Nanobody variants against SAGA-associated factor 29

The target is SAGA-associated factor 29 from Pancrustacea, a subunit of the chromatin-modifying SAGA complex; the sequence used may cover just one domain. The site spans strands and loops, with a run of acidic side chains beside a surface rich in tyrosine and threonine.

Target sequence: MQLHTAAVNDMVACLVRGSEGEDNWILAEVVSYNPATNKYEVDDIDEEQKERHTLSRRRVYPLPLMRANPEVNPEALYPKGSIVMALYPQTTCFYKAVINRLPTLATEEYEVLFEDPTYADGYSPPLMVAQRYVIQIKDVSKKK

Starting nanobody: EVQLVESGGGLVQAGGSLRLSCVASGISVRYSFIAWYRQPPGNERDWVATIPGSRTQYADSVKGRFTVSRDNAKNTLYLQMNSLEPEDTATYYCWDAQKQIWGQGTLVTVSS

Co-folded model of the target and the binder:
């Protein structure tokens, strides 16, 4: 699958480096893309801590503009048990989660369980996350 | 390599205030899924407040009295505790969900 180049003003998930050198997935908005260098400029949309990042294309993951319609294209949905990065409700950061229940209508959200070791089974209570804010990033397969 | 260190606990009279600190290393508080918990003597740990990303959620028992903030330059979380009550007596911990790391705790004692 060829990655679609995100356009100016598109919402994206970005892998940014924190002050301690660790990587973090955040929600951001595209400011520009330079095809000669394959680099994006993106703005962190955190209203309290706006910041512009210059990132290689591999650190920028376009978010879908359209909802998958389960009645028409159920194959466009992530199946139950998929390990995903999901936008934590009312935040601007993506965290690792598992799909617990799929939407049955285009207007419905995924039900996800965030990894949270405070709970005995290692997961948060179920939380609802809009389809466009649930993404699968392939490099997690090497964590074992 | 990831560490969380709480400080600022102590003895305070009811109605008083304290500010707790949680200094992080190995993770950035700006992006971290961090929570404050407290453990009253002889009881289980209770959730106090959570900071996933930029938005803070509070337990009902502390809403309006406790405020979480952060200083990203110092990589530090704060818990401002106002209008303290004897029921707030506990060891207070910060906790990072992704790394599963607890701090060592700081004791807060509220006398009547």
């Amino acid at each position: 699958m060829q990655l679609h180049t995100a356009a100016v003003n598109d919402m994206v998930a970005c892998l940014v480096r924190g002050s301690e050198g660790e990587d973090n997935w955040i929600l951001a908005e595209v400011v520009s893309y330079n095809p000669a260098t394959n680099k994006y400029e993106v703005d962190d949309i955190d209203e309290e801590q706006k910041e512009r990042h210059t990132l290689s294309r591999r650190r920028v993951y376009p978010l879908p503009l359209m909802r998958a319609n389960p009645e028409v294209n159920p194959e466009a949905l992530y199946p139950k048990g998929s390990i995903v990065m999901a936008l934590y409700p009312q935040t601007t950061c993506f965290y690792k989660a598992v799909i617990n229940r799929l939407p049955t209508l285009a207007t419905e959200e995924y039900e996800v369980l965030f990894e949270d070791p405070t709970y005995a089974d290692g997961y948060s209570p179920p939380l609802m996350v809009a389809q466009r804010y649930v993404i699968q990033i392939k490099d997690v397969s090497k964590k074992k | 390599e990831v560490q969380l260190v709480e400080s600022g606990g102590g003895l305070v009279q009811a109605g008083g205030s304290l500010r707790l600190s949680c200094v992080a290393s190995g993770i950035s508080v700006r992006y971290s899924f961090i929570a404050w918990y407290r453990q009253p003597p002889g009881n289980e740990r209770d959730w106090v407040a959570t900071i996933p990303g930029s938005r803070t959620q509070y337990a009902d028992s502390v809403k309006g009295r406790f405020t979480v903030s952060r200083d990203n330059a110092k990589n530090t979380l704060y818990l401002q505790m106002n209008s303290l009550e004897p029921e707030d007596t506990a060891t207070y911990y910060c906790w990072d969900a992704q790394k599963q790391i607890w701090g060592q705790g700081t004791l807060v004692t509220v006398s009547s």

All structures and outcomes here come from computation, not from measurement. Residues are numbered sequentially along each chain, not by an antibody scheme. Every change is in the binder, and each variant is made from and compared with the reference, the best design so far.

In the starting model, the binder's CDR1 reaches target Ser19, Glu20, Glu22, Asp44 and Glu51, and also meets target Tyr88 and Tyr95. CDR2 lies by target Tyr88, Gln90 and Thr91, and CDR3 by target Tyr95, Asp116 and Pro117.

With p.Ser32Phe in CDR1, the modelled interaction gets weaker. The serine only grazes target Tyr95, and the phenylalanine variant cannot be placed reliably on the target. A large ring may not fit between binder Tyr31 and Phe33, though the contacts do not establish this.

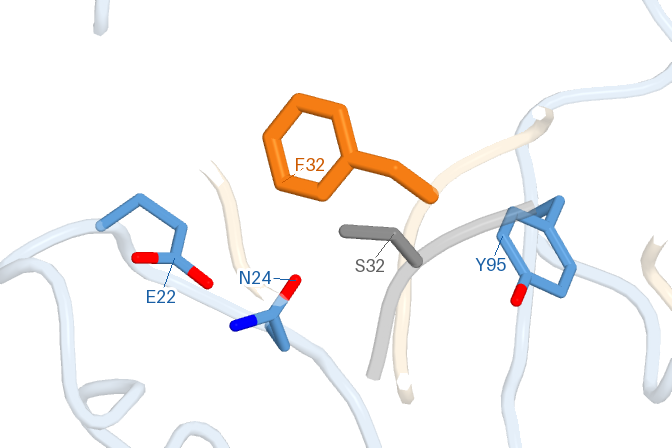
Close-up of p.Ser32Phe, with the old side chain in gray, the new one in orange, and target Glu22, Asn24 and Tyr95 in blue. Each close-up shows one of several predicted models, with close polar atoms joined by dashes; some don't hold up in repeat predictions, and the text doesn't count them.

The CDR1 change p.Gly26Pro is predicted to destabilize the complex severely. The glycine backbone forms a hydrogen bond with target Glu20, whereas the variant has no dependable binding geometry. Proline lacks an amide hydrogen and restricts the backbone, either of which could disturb this part of the loop.

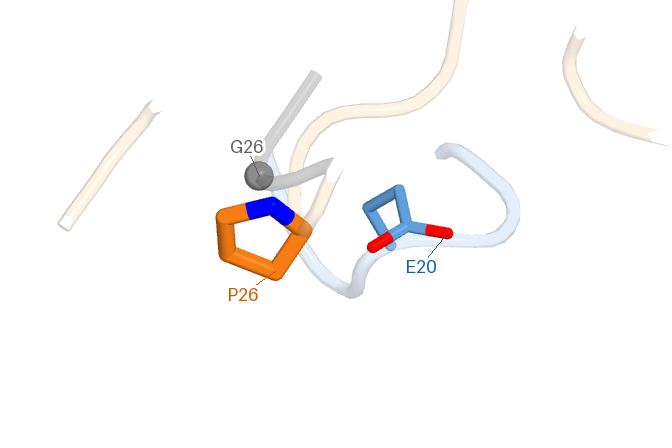
The p.Gly26Pro variant laid onto the reference pose, with target Glu20.

When p.Arg30Ile and p.Ser32Met in CDR1 are combined with p.Pro52Ala in CDR2, computed binding goes down sharply. In the reference, binder Arg30 forms salt bridges with target Asp44 and Glu51, Ser32 brushes target Tyr95, and Pro52 rests against target Tyr88 and Thr91. The variant's placement is uncertain. Losing the charge pairing is a plausible cause, but the three effects cannot be separated.

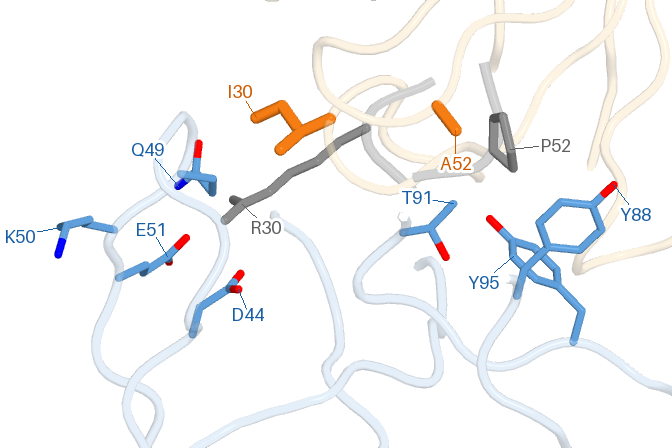
The changes p.Arg30Ile and p.Pro52Ala, with target Asp44, Gln49, Glu51, Tyr88, Thr91 and Tyr95.

Predicted binding is greatly reduced by p.Ser32Asp. The serine's slight contact with target Tyr95 offers little to lose, yet no trustworthy complex emerges with aspartate. One possible reason is repulsion between the new carboxylate and nearby target Glu22.

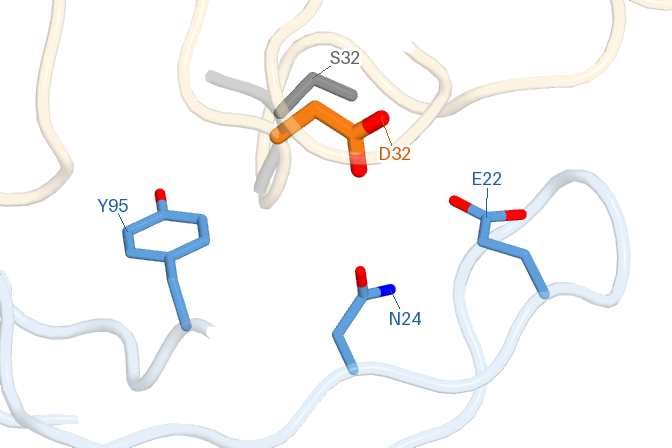
The change p.Ser32Asp, with target Glu22, Asn24 and Tyr95.

For p.Arg30Thr, the modelled interaction gets much weaker. Besides its salt bridges to target Asp44 and Glu51, the arginine hydrogen-bonds to the backbone of target Gln49. The variant has no well-defined position. Threonine is short and neutral, so the result suggests that this acidic patch needs a long, positively charged partner.

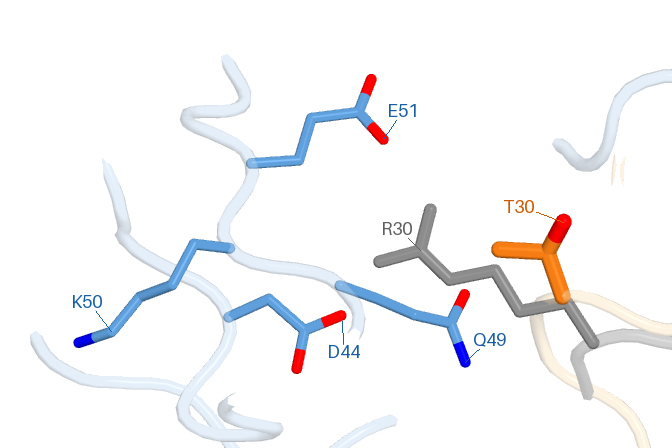
The change p.Arg30Thr, with target Asp44, Gln49, Lys50 and Glu51.

Computed binding goes down with p.Gly26Phe. Phenylalanine could in principle keep the backbone hydrogen bond to target Glu20, but the model is too uncertain to show it. Since proline also fares poorly, the loop may depend on glycine's small size or conformational freedom.

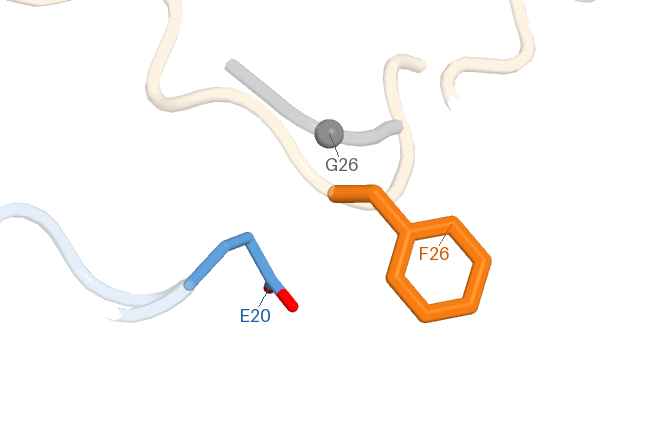
The change p.Gly26Phe, with target Glu20.

In CDR1, p.Phe33Ala is predicted to destabilize the complex. The phenylalanine ring lies against target Tyr88 and Tyr95. With alanine the binder shifts, so that this residue touches target Thr91 and Tyr95 and makes a backbone hydrogen bond to the latter. Binder Ala97 and Gln100 gain contact with target Tyr88 and Asp116, respectively. However, binder Tyr31 loses its backbone bond to target Tyr95, and CDR2 loses packing against target Gln90 and Thr91. The rearrangement apparently does not make up for the missing ring.

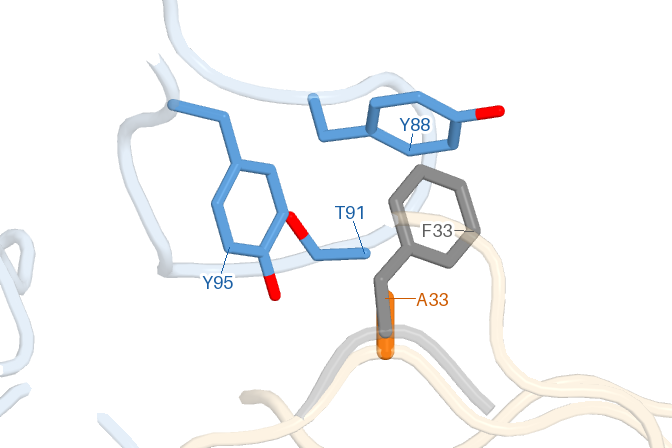
The change p.Phe33Ala, with the old binder laid onto the new pose and target Tyr88, Thr91 and Tyr95 drawn.

With p.Phe33Val, predicted binding is reduced. Valine is hydrophobic but lacks the reach and flat face that phenylalanine presents to target Tyr88 and Tyr95, and its own contacts cannot be assigned with confidence. Both replacements point to a preference for an aromatic ring.

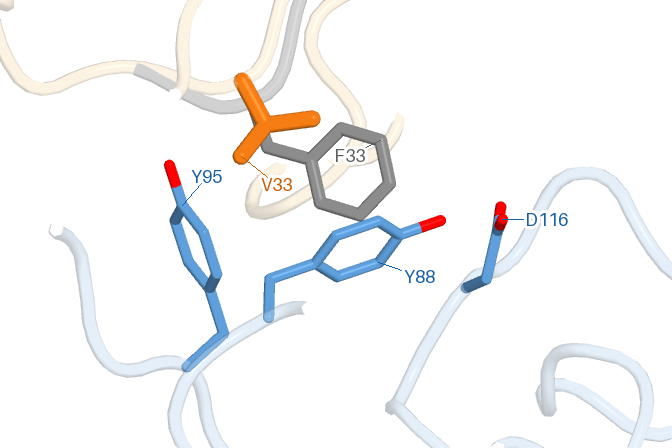
The p.Phe33Val variant laid onto the reference pose, with target Tyr88, Tyr95 and Asp116.

Together, p.Gly26Tyr and p.Tyr31His in CDR1 and p.Ala97Ile in CDR3 make the modelled interaction far weaker. Binder Tyr31 normally covers target Val16, Gly18, Asn24 and Ile26, Gly26 bonds to target Glu20, and Ala97 has no lasting contact. The variant cannot be positioned reliably. Histidine may cover that partly nonpolar patch less well, but replacing the glycine is already costly in other variants, so no single change can be blamed.

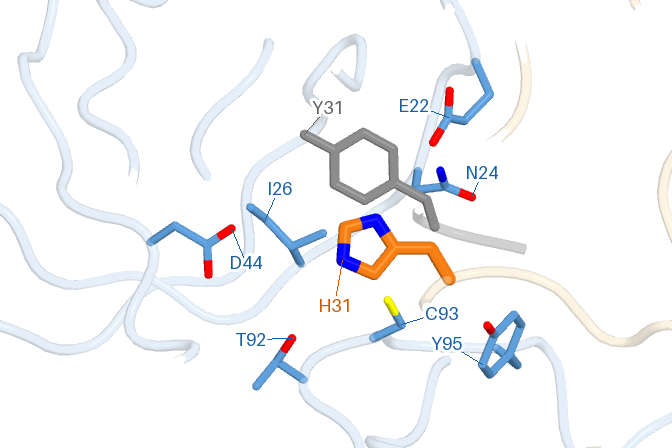
The change p.Tyr31His, with target Glu22, Asn24, Ile26, Asp44, Thr92, Cys93 and Tyr95.

After p.Ser28Asn in CDR1, computed binding goes down steeply. The serine sits in a web of hydrogen bonds with target Ser19, Glu20 and Glu22, involving both backbone and side-chain atoms. Asparagine yields no convincing arrangement, probably because its longer amide cannot match the spacing of a small hydroxyl. The starting design is still the reference.

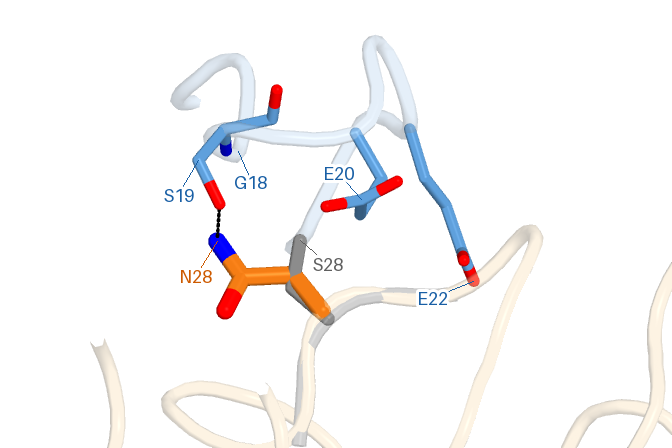
The change p.Ser28Asn, with target Gly18, Ser19, Glu20 and Glu22.

The combination of p.Arg55Phe and p.Gln57Arg in CDR2 with p.Gln100Lys in CDR3 is predicted to stabilize the complex. The old binder Arg55 and Gln57 both hydrogen-bond to target Gln90. Now Phe55 leans on target Tyr88, while Arg57 forms a salt bridge with target Asp116, hydrogen-bonds to target Thr118 and Tyr119, and lies along that tyrosine. Binder Lys100 keeps only a trace of the glutamine's contact with target Pro117.

Elsewhere, binder Phe33 gains contact with target Asp116, and binder Trp47 and Thr50 with target Thr118, while binder Pro52 and Trp95 part from target Thr91 and Asp116, respectively. The new arginine's network is an appealing explanation, but no variant isolates it. All three changes are carried into the new reference.

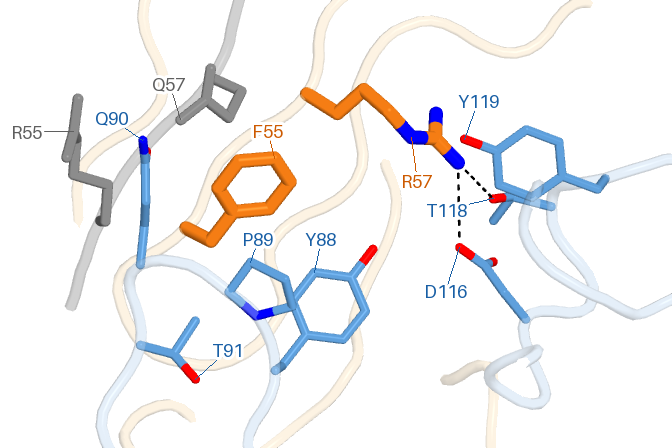
The changes p.Gln57Arg and p.Arg55Phe, with target Tyr88, Gln90, Asp116, Thr118 and Tyr119.

With p.Pro52Ile in CDR2, the modelled interaction gets stronger. Proline contacts target Tyr88, whereas isoleucine reaches both Tyr88 and Tyr95, suggesting that its branched hydrocarbon fills the space by these rings better. Binder Arg30 adds a salt bridge to target Asp46, and binder Tyr31 meets target Cys93. Binder Thr50 loses its packing against target Thr118, and binder Gly53 its backbone bond to target Tyr95. This variant becomes the reference.

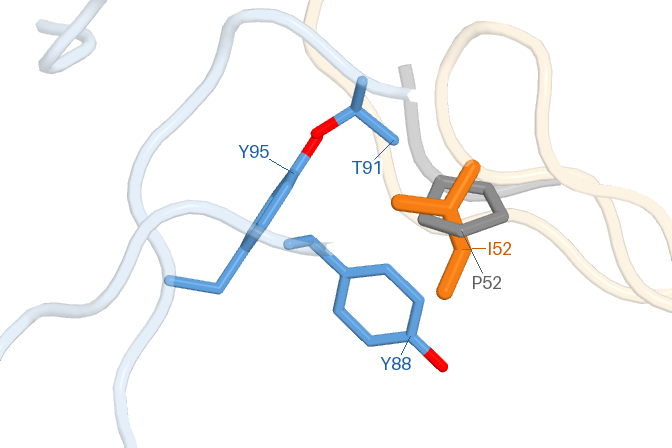
The change p.Pro52Ile, with target Tyr88, Thr91 and Tyr95.

The CDR1 change p.Ala35Leu leaves predicted binding greatly reduced. Alanine hardly reaches target Thr118, while leucine presses against it, and binder Tyr31 loses contact with target Cys93. These small differences do not explain so large a drop, although the added bulk might strain the neighboring structure. Alanine is retained.

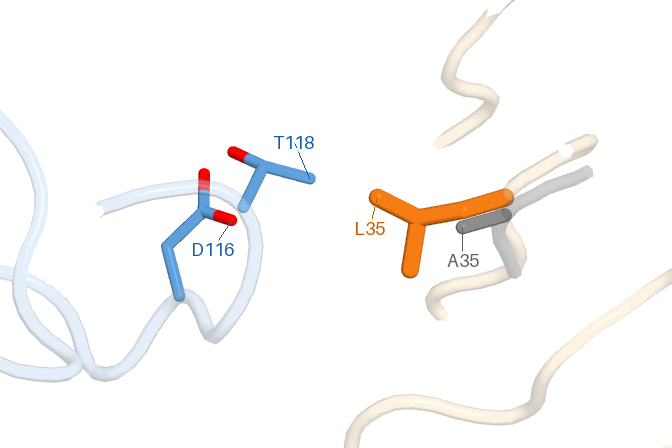
The change p.Ala35Leu, with target Asp116 and Thr118.

Computed binding goes up with p.Gly53Gln in CDR2. Glycine only skims target Thr91. Glutamine lies against it and hydrogen-bonds to both the backbone and side chain of target Thr92. Its length and amide group seem to suit polar atoms that glycine cannot reach, and the change joins the reference.

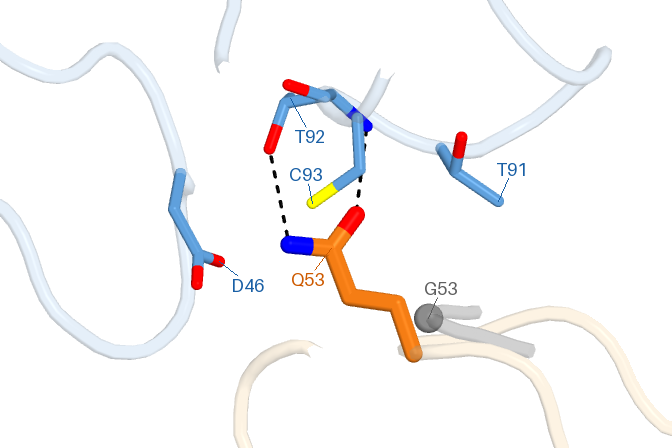
The change p.Gly53Gln, with target Asp46, Thr91, Thr92 and Cys93.

Introducing p.Ile52Thr is predicted to destabilize the complex markedly. Isoleucine's close fit against target Tyr88 and Tyr95 gives way to faint contact with target Thr91 and Tyr95. A new hydrogen bond from binder Thr50 to target Thr118 and contact between binder Gln53 and target Cys93 do not compensate. Like the comparison with proline, this suggests a need for nonpolar bulk here, and isoleucine stays.

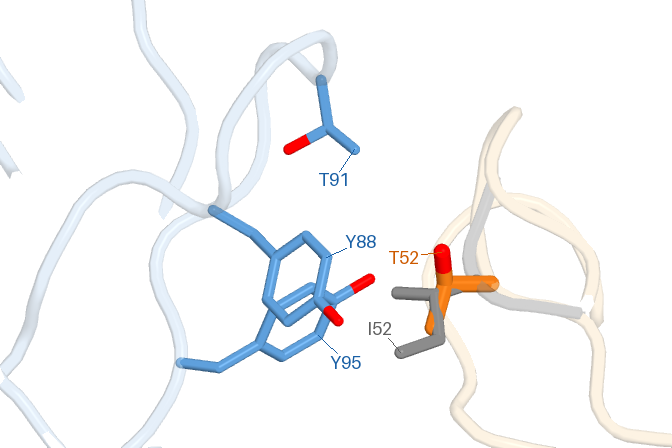
The change p.Ile52Thr, with target Tyr88, Thr91 and Tyr95.

Predicted binding is essentially unchanged by p.Ile34Leu in CDR1. Neither side chain has a persistent contact with the target, and the two are similar in size and chemistry. Binder Thr50 gains a hydrogen bond to target Thr118 and binder Ile52 touches target Thr91, with no clear benefit. The change is not kept.

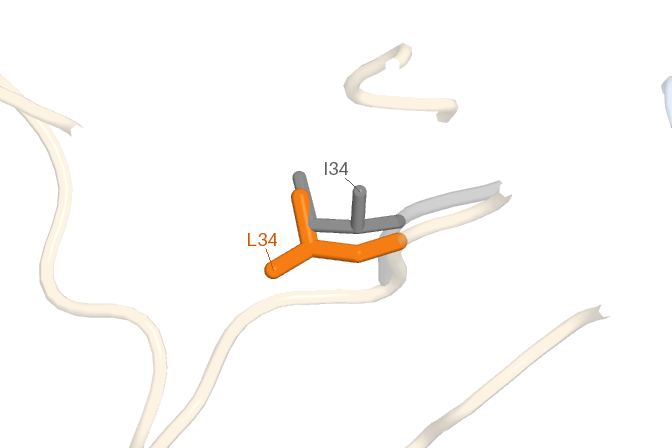
The change p.Ile34Leu, with no target residue close enough to be drawn.

With p.Ser32Ala, computed binding stays about level. Alanine, like serine, just brushes target Tyr95, while binder Ile52 and Phe55 pick up contacts with target Thr91 and Gln90, respectively. The hydroxyl appears dispensable, so the losses with phenylalanine and aspartate, seen on the starting design, more likely reflect size or charge. The reference keeps serine.

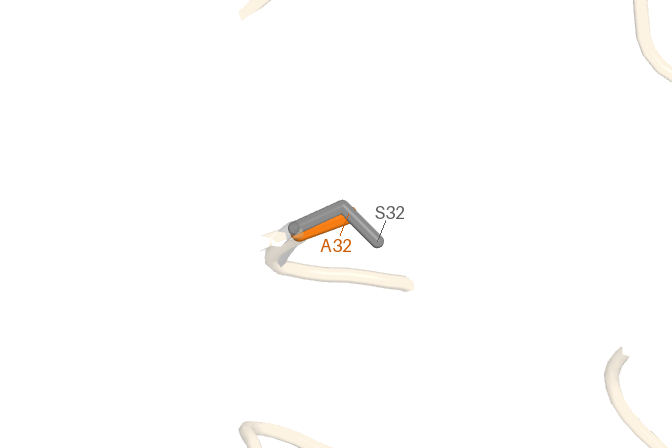
The change p.Ser32Ala, with no target residue near enough to appear.

The best design overall carries p.Pro52Ile, p.Gly53Gln, p.Arg55Phe, p.Gln57Arg and p.Gln100Lys. Its predicted binding is greatly improved over the start, and its interface is modelled with confidence.

Final nanobody: EVQLVESGGGLVQAGGSLRLSCVASGISVRYSFIAWYRQPPGNERDWVATIIQSFTRYADSVKGRFTVSRDNAKNTLYLQMNSLEPEDTATYYCWDAQKKIWGQGTLVTVSS

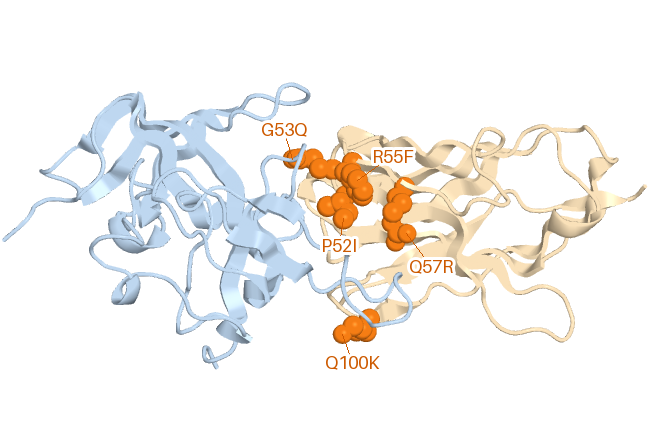
The whole final complex, with the target in pale blue, the binder in pale orange, and side chains that differ from the start as orange spheres.

Against this target, the predictions favor preserving the binder's CDR1: glycine at 26 and serine at 28 for the target loop around Glu20, arginine at 30 for target Asp44, Asp46 and Glu51, and phenylalanine at 33 beside target Tyr95. Binder Tyr31 also carries part of the interface, though it is never changed alone. In CDR2 they favor a sizeable nonpolar side chain at 52 against target Tyr88 and Tyr95, and a long hydrogen-bonding one at 53 for target Thr92. An aromatic ring at 55 by target Tyr88 and arginine at 57 by target Asp116 are supported only as a group with binder Lys100.

The predictions argue against replacing binder Gly26, lengthening Ser28, removing the charge at 30, or putting small side chains at 33 or 52. Binder positions 32 and 35 fare best when small and uncharged, even though they scarcely meet the target.